# Nanobody variants against human CHCHD7

The target was human coiled-coil-helix-coiled-coil-helix domain-containing protein 7 (CHCHD7).

Target sequence: MPSVTQRLRDPDINPCLSESDASTRCLDENNYDRERCSTYFLRYKNCRRFWNSIVMQRRKNGVKPFMPTAAERDEILRAVGNMPY

Starting nanobody sequence: EVQLVESGGGLVQPGRSLTLSCAASGFTFSSYAMGWYRQAPGKQRELVAAIMSGSVNYADSVKGRFTISRDNAKNSIYLQMNSLRPEDTALYYCAKPEFRWANYYNEVGMDYWGQGTQVTVSS

Structure prediction before any mutation:
């Protein structure tokens, strides 16, 4: 099995990697002043909320994998038209 | 309502062992990754250990000394801490993300937190 680190950095498993990394980078660059990073935290949470809603729809409809792969997510975002997060 | 309740902290001498417990309720326990975090005075909160389905991850500073485990029947995770050192002194938190697929190896990815249990390692 791939290592835990490899699985967590796998974009097919984790949809919001760039938003998570941006949030962590903001904290690192601002001495962990959380108030300066609130916009990044909100985008990261909105990203997770959006893909959770897609997972719920796919589970309801029996579409697997329940979390869309990175390629499928790109297709979904293009179809939405406006960035939902 | 999600609840996470840590217990098992205390004052121990260096080299001794301690077991922390986190009792969870209000969600389908087995479906989520969970983690132990700690915050020493004047320091940032940091990952200690995380557990997913059959996989674990440890901070480098605790590898080989700490073991995270999970008992789905008791809706609990545990942290066995062996060979304790003064630098392990911290308030220890149990945490979970809101969603299974979130990045939960950093503090930002954890949405629910317990109140913490204090571990003090002192001569």

All structures and outcomes described here were computed by a model, and none was measured in an experiment.

## 1. Asparagine 57 to lysine and asparagine 106 to serine

The first variant changed asparagine 57 to lysine in CDR2 and asparagine 106 to serine in CDR3, numbering sequentially along the chain. In the starting nanobody, Asn57 grazed the target's Val4, while Asn106 hydrogen-bonded to the target's Ser20 and Thr24.

Predicted affinity was essentially unchanged. Lys57 lay against the target's Val4 and hydrogen-bonded to its Thr5, but Ser106 kept only faint contact with Ser20 and Thr24. Gains in one loop may have offset losses in the other. The starting sequence remained the working design.

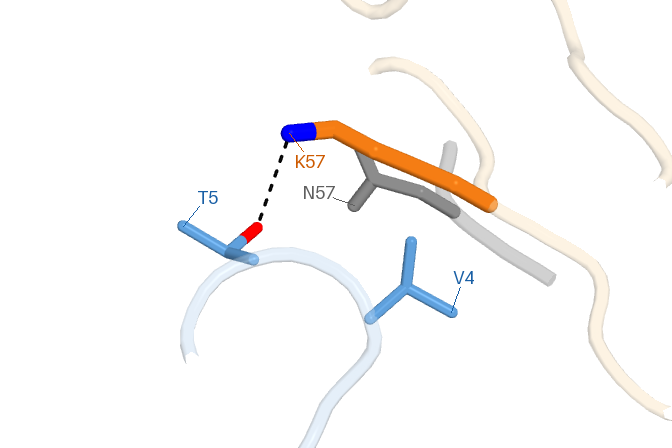
Asparagine 57 to lysine, with the old side chain in gray, the new one in orange, and the target's Val4 and Thr5 in blue. Only one of the repeated predictions is pictured each time, with dashes for its possible hydrogen bonds; the text follows the consensus of the predictions, so the two can differ.

## 2. Tyrosine 105 to aspartate and asparagine 106 to tyrosine

Two CDR3 neighbours changed together, tyrosine 105 to aspartate and asparagine 106 to tyrosine. Tyr105 had rested on the target's Leu8, and Asn106 had supplied the hydrogen bonds to its Ser20 and Thr24.

This variant was far less likely to bind, by the model, and was dropped. It could not be placed reliably on the target. A carboxylate is a poor partner for leucine, and a large ring may not fit at 106, but either substitution could have been responsible.

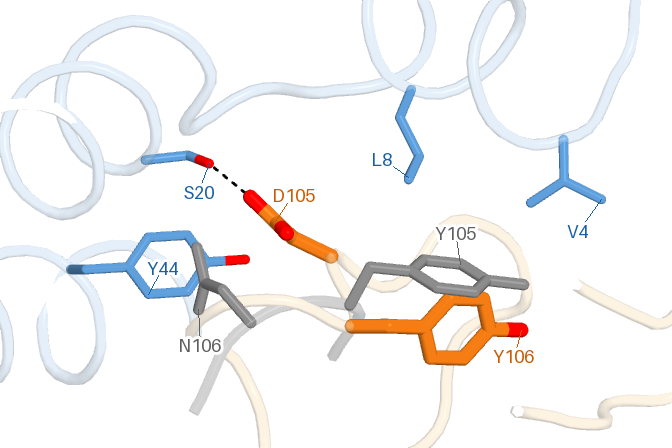
Tyrosine 105 to aspartate and asparagine 106 to tyrosine, with the earlier binder overlaid on the new pose near the target's Val4, Leu8, Ser20 and Tyr44.

## 3. Tryptophan 101 to methionine, asparagine 106 to serine and valine 108 to tyrosine

This CDR3 variant combined tryptophan 101 to methionine, asparagine 106 to serine and valine 108 to tyrosine. On the target, Trp101 had covered Pro15, Asn52, Val55 and Met67, Asn106 had bonded to Ser20 and Thr24, and Val108 had sat against Ser23, Phe41 and Tyr44.

The combination was predicted to impair binding severely, so the working design stood. No dependable pose emerged. Serine 106 had been tolerated in variant 1, which casts suspicion on the loss of the indole at 101, the added bulk at 108, or both.

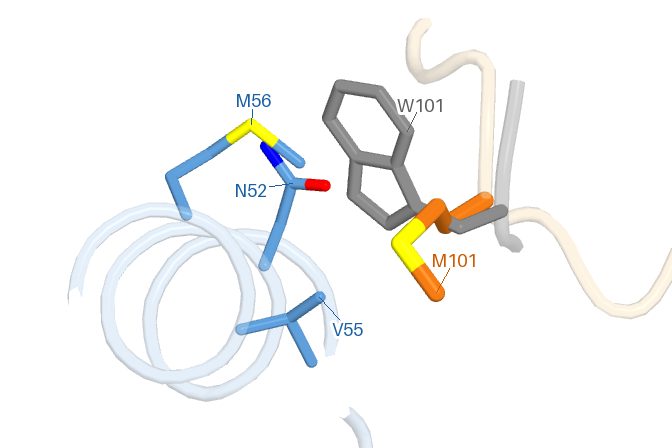
Tryptophan 101 to methionine, with the earlier binder overlaid on the new pose beside the target's Asn52, Val55 and Met56.

## 4. Phenylalanine 99 to tyrosine, arginine 100 to glutamate and asparagine 106 to aspartate

The substitutions here, all in CDR3, were phenylalanine 99 to tyrosine, arginine 100 to glutamate and asparagine 106 to aspartate. Phe99 had lain along the target's helical Arg48, Arg49 and Asn52. Arg100 had sat near the target's Arg59, and Asn106 had bonded to its Ser20 and Thr24.

Predicted affinity increased greatly, and this became the working design. The pose shifted, although Tyr99 kept the same partners. Glu100 only brushed Arg59, while Asp106 packed against the target's Tyr44 and hydrogen-bonded to it. The binder's Tyr104 gained contact with the target's Asn14 and Arg48, and the binder's Glu98 lost a salt bridge to the target's Lys45.

A more acidic loop plausibly suited this arginine-rich surface, with position 100 relieving a repulsion without forming a salt bridge. No variant separated the contributions of these substitutions.

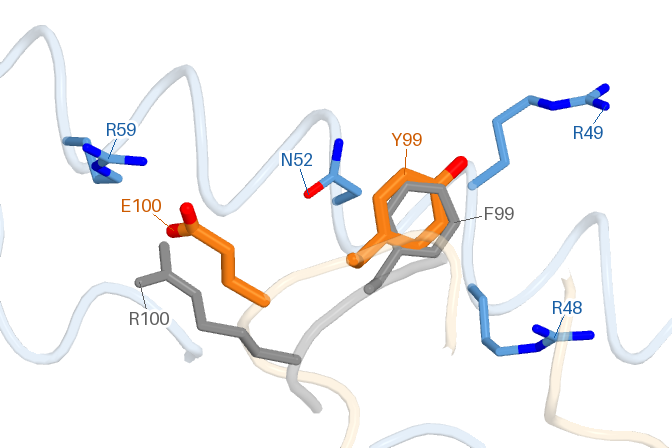
Phenylalanine 99 to tyrosine and arginine 100 to glutamate, with the target's Arg48, Arg49, Asn52 and Arg59.

## 5. Valine 108 to serine

Changing valine 108 to serine put a small hydroxyl side chain where CDR3 had met the rings of the target's Phe41 and Tyr44.

The result was a poorer predicted binder and was not kept. Ser108 still touched both rings and added a backbone hydrogen bond with the target's Arg48, and further hydrogen bonds appeared elsewhere. These apparently did not make up for losing valine's methyl groups against an aromatic patch.

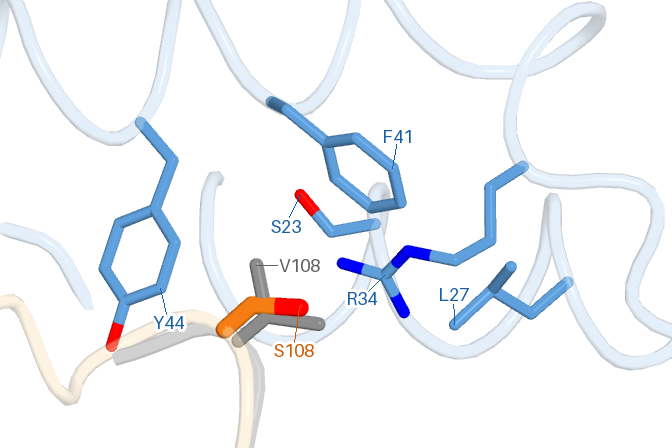
Valine 108 to serine among the target's Ser23, Leu27, Arg34, Phe41 and Tyr44.

## 6. Asparagine 57 to phenylalanine

In CDR2, asparagine 57 to phenylalanine replaced an amide that only just reached the target's Val4.

The variant was about level with the working design by the score and was not adopted. Phe57 settled against Val4, and the binder's Asn103 engaged the target's Leu8 and Asn14. However, the binder's Tyr104 left the target's Arg48, and Asp106 lost its hydrogen bond to the target's Tyr44, so the changes may have cancelled out.

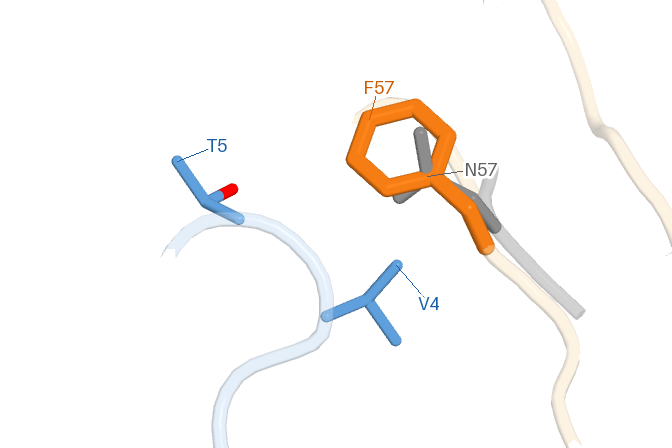
Asparagine 57 to phenylalanine beside the target's Val4 and Thr5.

## 7. Asparagine 57 to leucine

Asparagine 57 to leucine put an aliphatic side chain at the same site of glancing contact with the target's Val4.

This was predicted to improve binding slightly, and Leu57 joined the working design. It made only light contact with the target's Val4 and Leu8, while the binder's Asp106 gained a hydrogen bond to the target's Ser20. Leucine may suit that nonpolar helix face, but phenylalanine had brought no benefit, and the contacts do not clearly explain so small a difference.

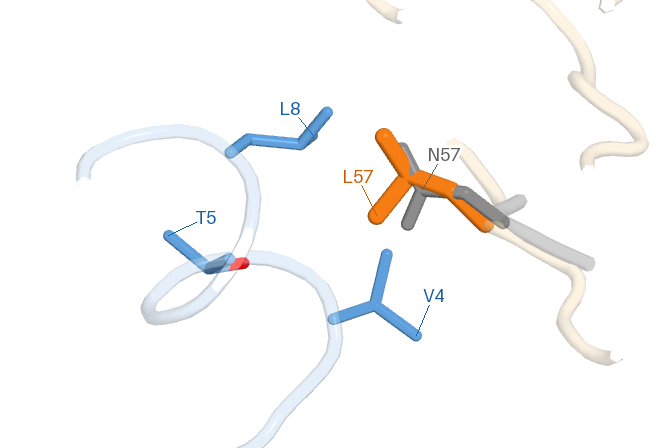
Asparagine 57 to leucine near the target's Val4, Thr5 and Leu8.

## 8. Tyrosine 104 to methionine

Tyrosine 104 to methionine removed a CDR3 side chain that had leaned on the target's Asn14 and hydrogen-bonded to the backbone of its Pro15, both in a loop.

By the model, the variant was about as likely to bind as before, and Tyr104 stayed. Met104 found no consistent partner, although the binder's Asn103 picked up the target's Leu8. The tyrosine's contacts were probably either worth little or readily compensated.

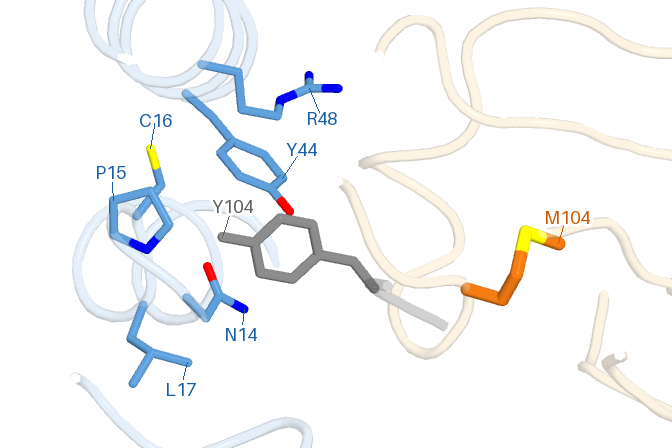
Tyrosine 104 to methionine, with the target's Asn14, Pro15, Cys16, Leu17, Tyr44 and Arg48.

## 9. Serine 55 to glutamine

Serine 55 to glutamine lengthened a CDR2 side chain that had hydrogen-bonded to the target's Arg7.

Predicted affinity hardly moved, leaving the working design as it was. Gln55 rested on the target's Val4 instead, and the binder's Trp101 and Tyr104 made some extra contacts. Trading the hydrogen bond for packing seems to have been an even exchange.

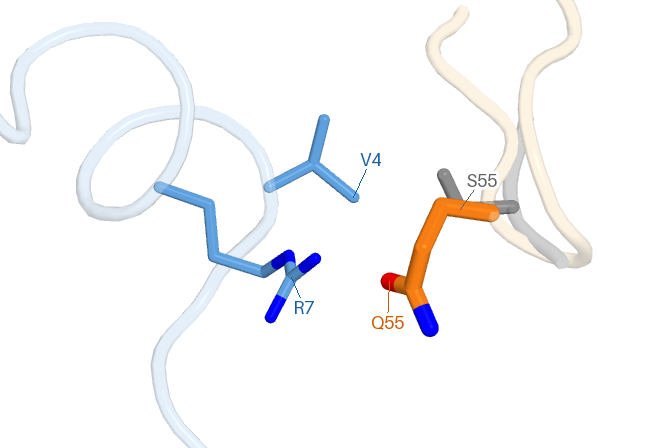
Serine 55 to glutamine beside the target's Val4 and Arg7.

## 10. Tyrosine 105 to phenylalanine

Tyrosine 105 to phenylalanine took the hydroxyl off the CDR3 ring that lay against the target's Leu8.

This variant was a better predicted binder and became the working design. Phe105 sat on the same leucine, so the contacts alone do not account for the gain. One possibility is that a wholly nonpolar ring was easier to bury there, having no hydroxyl to strip of water.

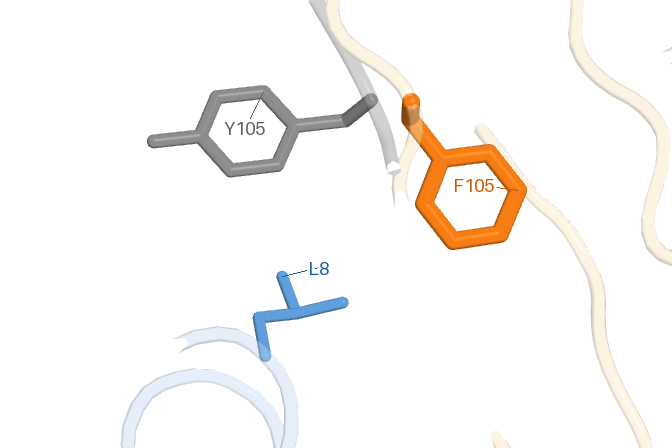
Tyrosine 105 to phenylalanine next to the target's Leu8.

## 11. Tryptophan 101 to glutamine

The next substitution was tryptophan 101 to glutamine. This CDR3 tryptophan had spanned the target's Pro15, Arg48, Asn52, Val55 and Met67, with a hydrogen bond to Asn52.

Predicted affinity decreased sharply, and Trp101 was retained. The model found no convincing arrangement for the complex. Glutamine can donate a hydrogen bond, but it presumably could not replace the broad, flat surface that bridged the target's helix and loops.

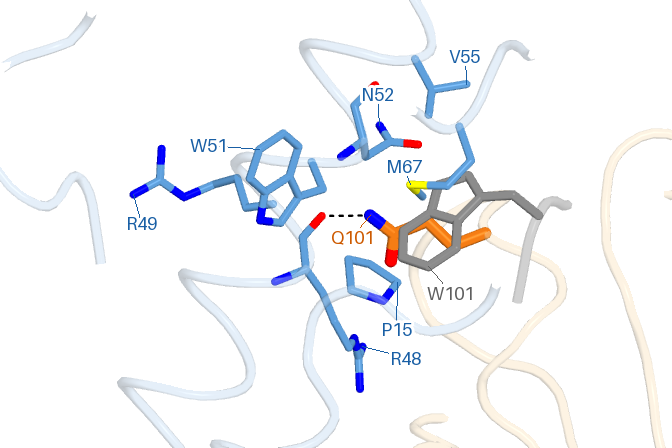
Tryptophan 101 to glutamine, with target residues including Pro15, Arg48, Asn52, Val55 and Met67.

## 12. Glycine 109 to isoleucine

Glycine 109 to isoleucine added a branched side chain where CDR3 had skimmed the target's Tyr44 and Arg48.

The variant was far inferior by the score and was set aside. Its pose was too uncertain for contacts to be read. There may have been no room for isoleucine, or the loop may have needed a backbone conformation that glycine adopts more easily.

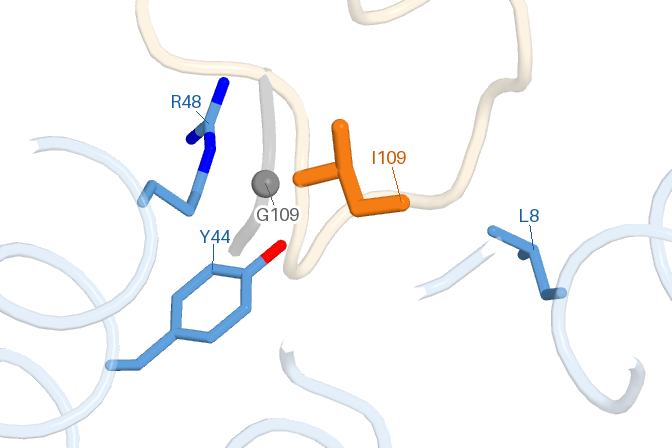
Glycine 109 to isoleucine near the target's Leu8, Tyr44 and Arg48.

## 13. Tyrosine 99 to tryptophan

Tyrosine 99 to tryptophan enlarged the CDR3 ring lying along the target's Arg48, Arg49 and Asn52.

Binding became much less likely, by the model, and Tyr99 stayed. The nanobody no longer had a well-defined placement. Since phenylalanine and tyrosine had both fitted this site, the larger indole was probably the wrong size or shape for it.

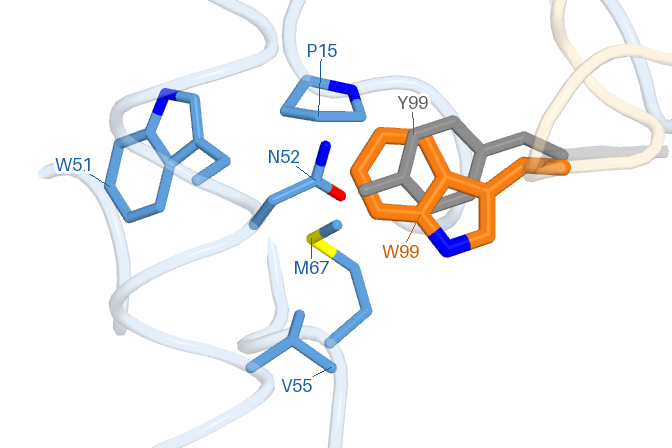
Tyrosine 99 to tryptophan, with the earlier binder overlaid on the new pose and the target's Pro15, Trp51, Asn52, Val55 and Met67 drawn.

## 14. Tyrosine 99 to tryptophan, tryptophan 101 to tyrosine and valine 108 to tryptophan

This variant combined tyrosine 99 to tryptophan, tryptophan 101 to tyrosine and valine 108 to tryptophan. On the target, Tyr99 had contacted Arg48, Arg49 and Asn52, Trp101 the patch around Pro15, Val55 and Met67, and Val108 the rings of Phe41 and Tyr44.

It was a far poorer predicted binder, with no trustworthy pose, and was discarded. Tryptophan 99 alone had caused a large predicted loss, so this result says little about the other two substitutions.

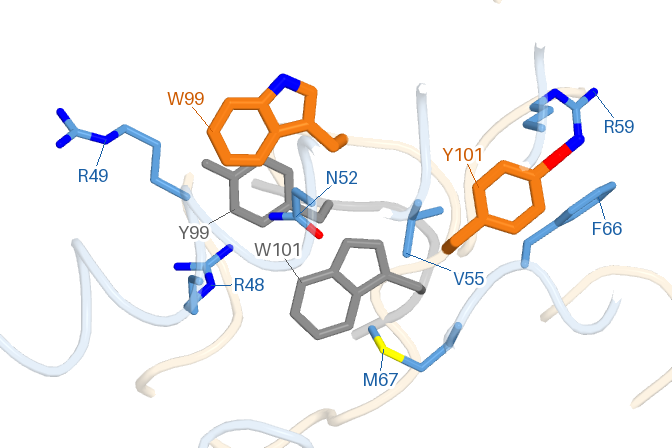
Tryptophan 101 to tyrosine and tyrosine 99 to tryptophan, with target residues including Arg48, Arg49, Asn52, Val55 and Met67.

## The final design and what the predictions favor

The best design overall was variant 10, a far better predicted binder than the start, with a confidently modelled interface. It carried Leu57, Tyr99, Glu100, Phe105 and Asp106.

Final sequence: EVQLVESGGGLVQPGRSLTLSCAASGFTFSSYAMGWYRQAPGKQRELVAAIMSGSVLYADSVKGRFTISRDNAKNSIYLQMNSLRPEDTALYYCAKPEYEWANYFDEVGMDYWGQGTQVTVSS

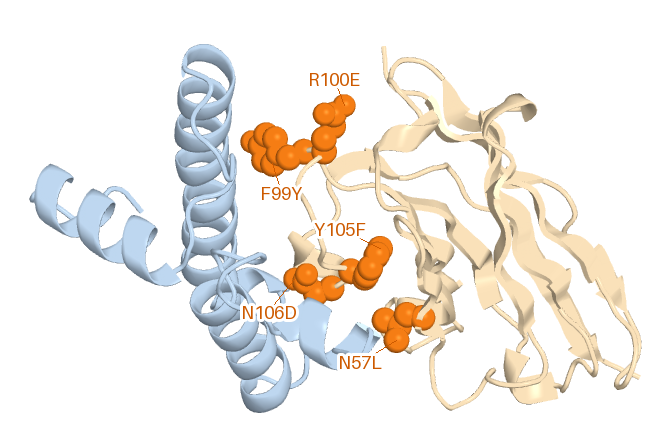
The whole final complex, with the target in pale blue, the binder in pale orange and the side chains that differ from the start as orange spheres.

In the predictions, CDR3 carried most of the interface. They favored tryptophan at 101 across the target's Pro15, Asn52, Val55 and Met67, and a single aromatic ring at 99 along its Arg48 and Arg49. They also favored phenylalanine at 105 on the target's Leu8, a compact nonpolar valine at 108 on its Phe41 and Tyr44, and glycine at 109.

Around that core, the model preferred acidic side chains. The binder's Glu107 and Asp111 formed salt bridges with the target's Arg34 and Arg48, respectively, while Glu100 and Asp106 were favored as a set with Tyr99. Binder positions 55, 57 and 104 were more forgiving, with a slight preference for leucine at 57.

The predictions argued against glutamine at 101, tryptophan at 99, isoleucine at 109 and, less severely, serine at 108. With less certainty, because the evidence came from combined substitutions, they also disfavored a positive charge facing the target's Arg59, aspartate against its Leu8, and large rings at binder positions 106 and 108.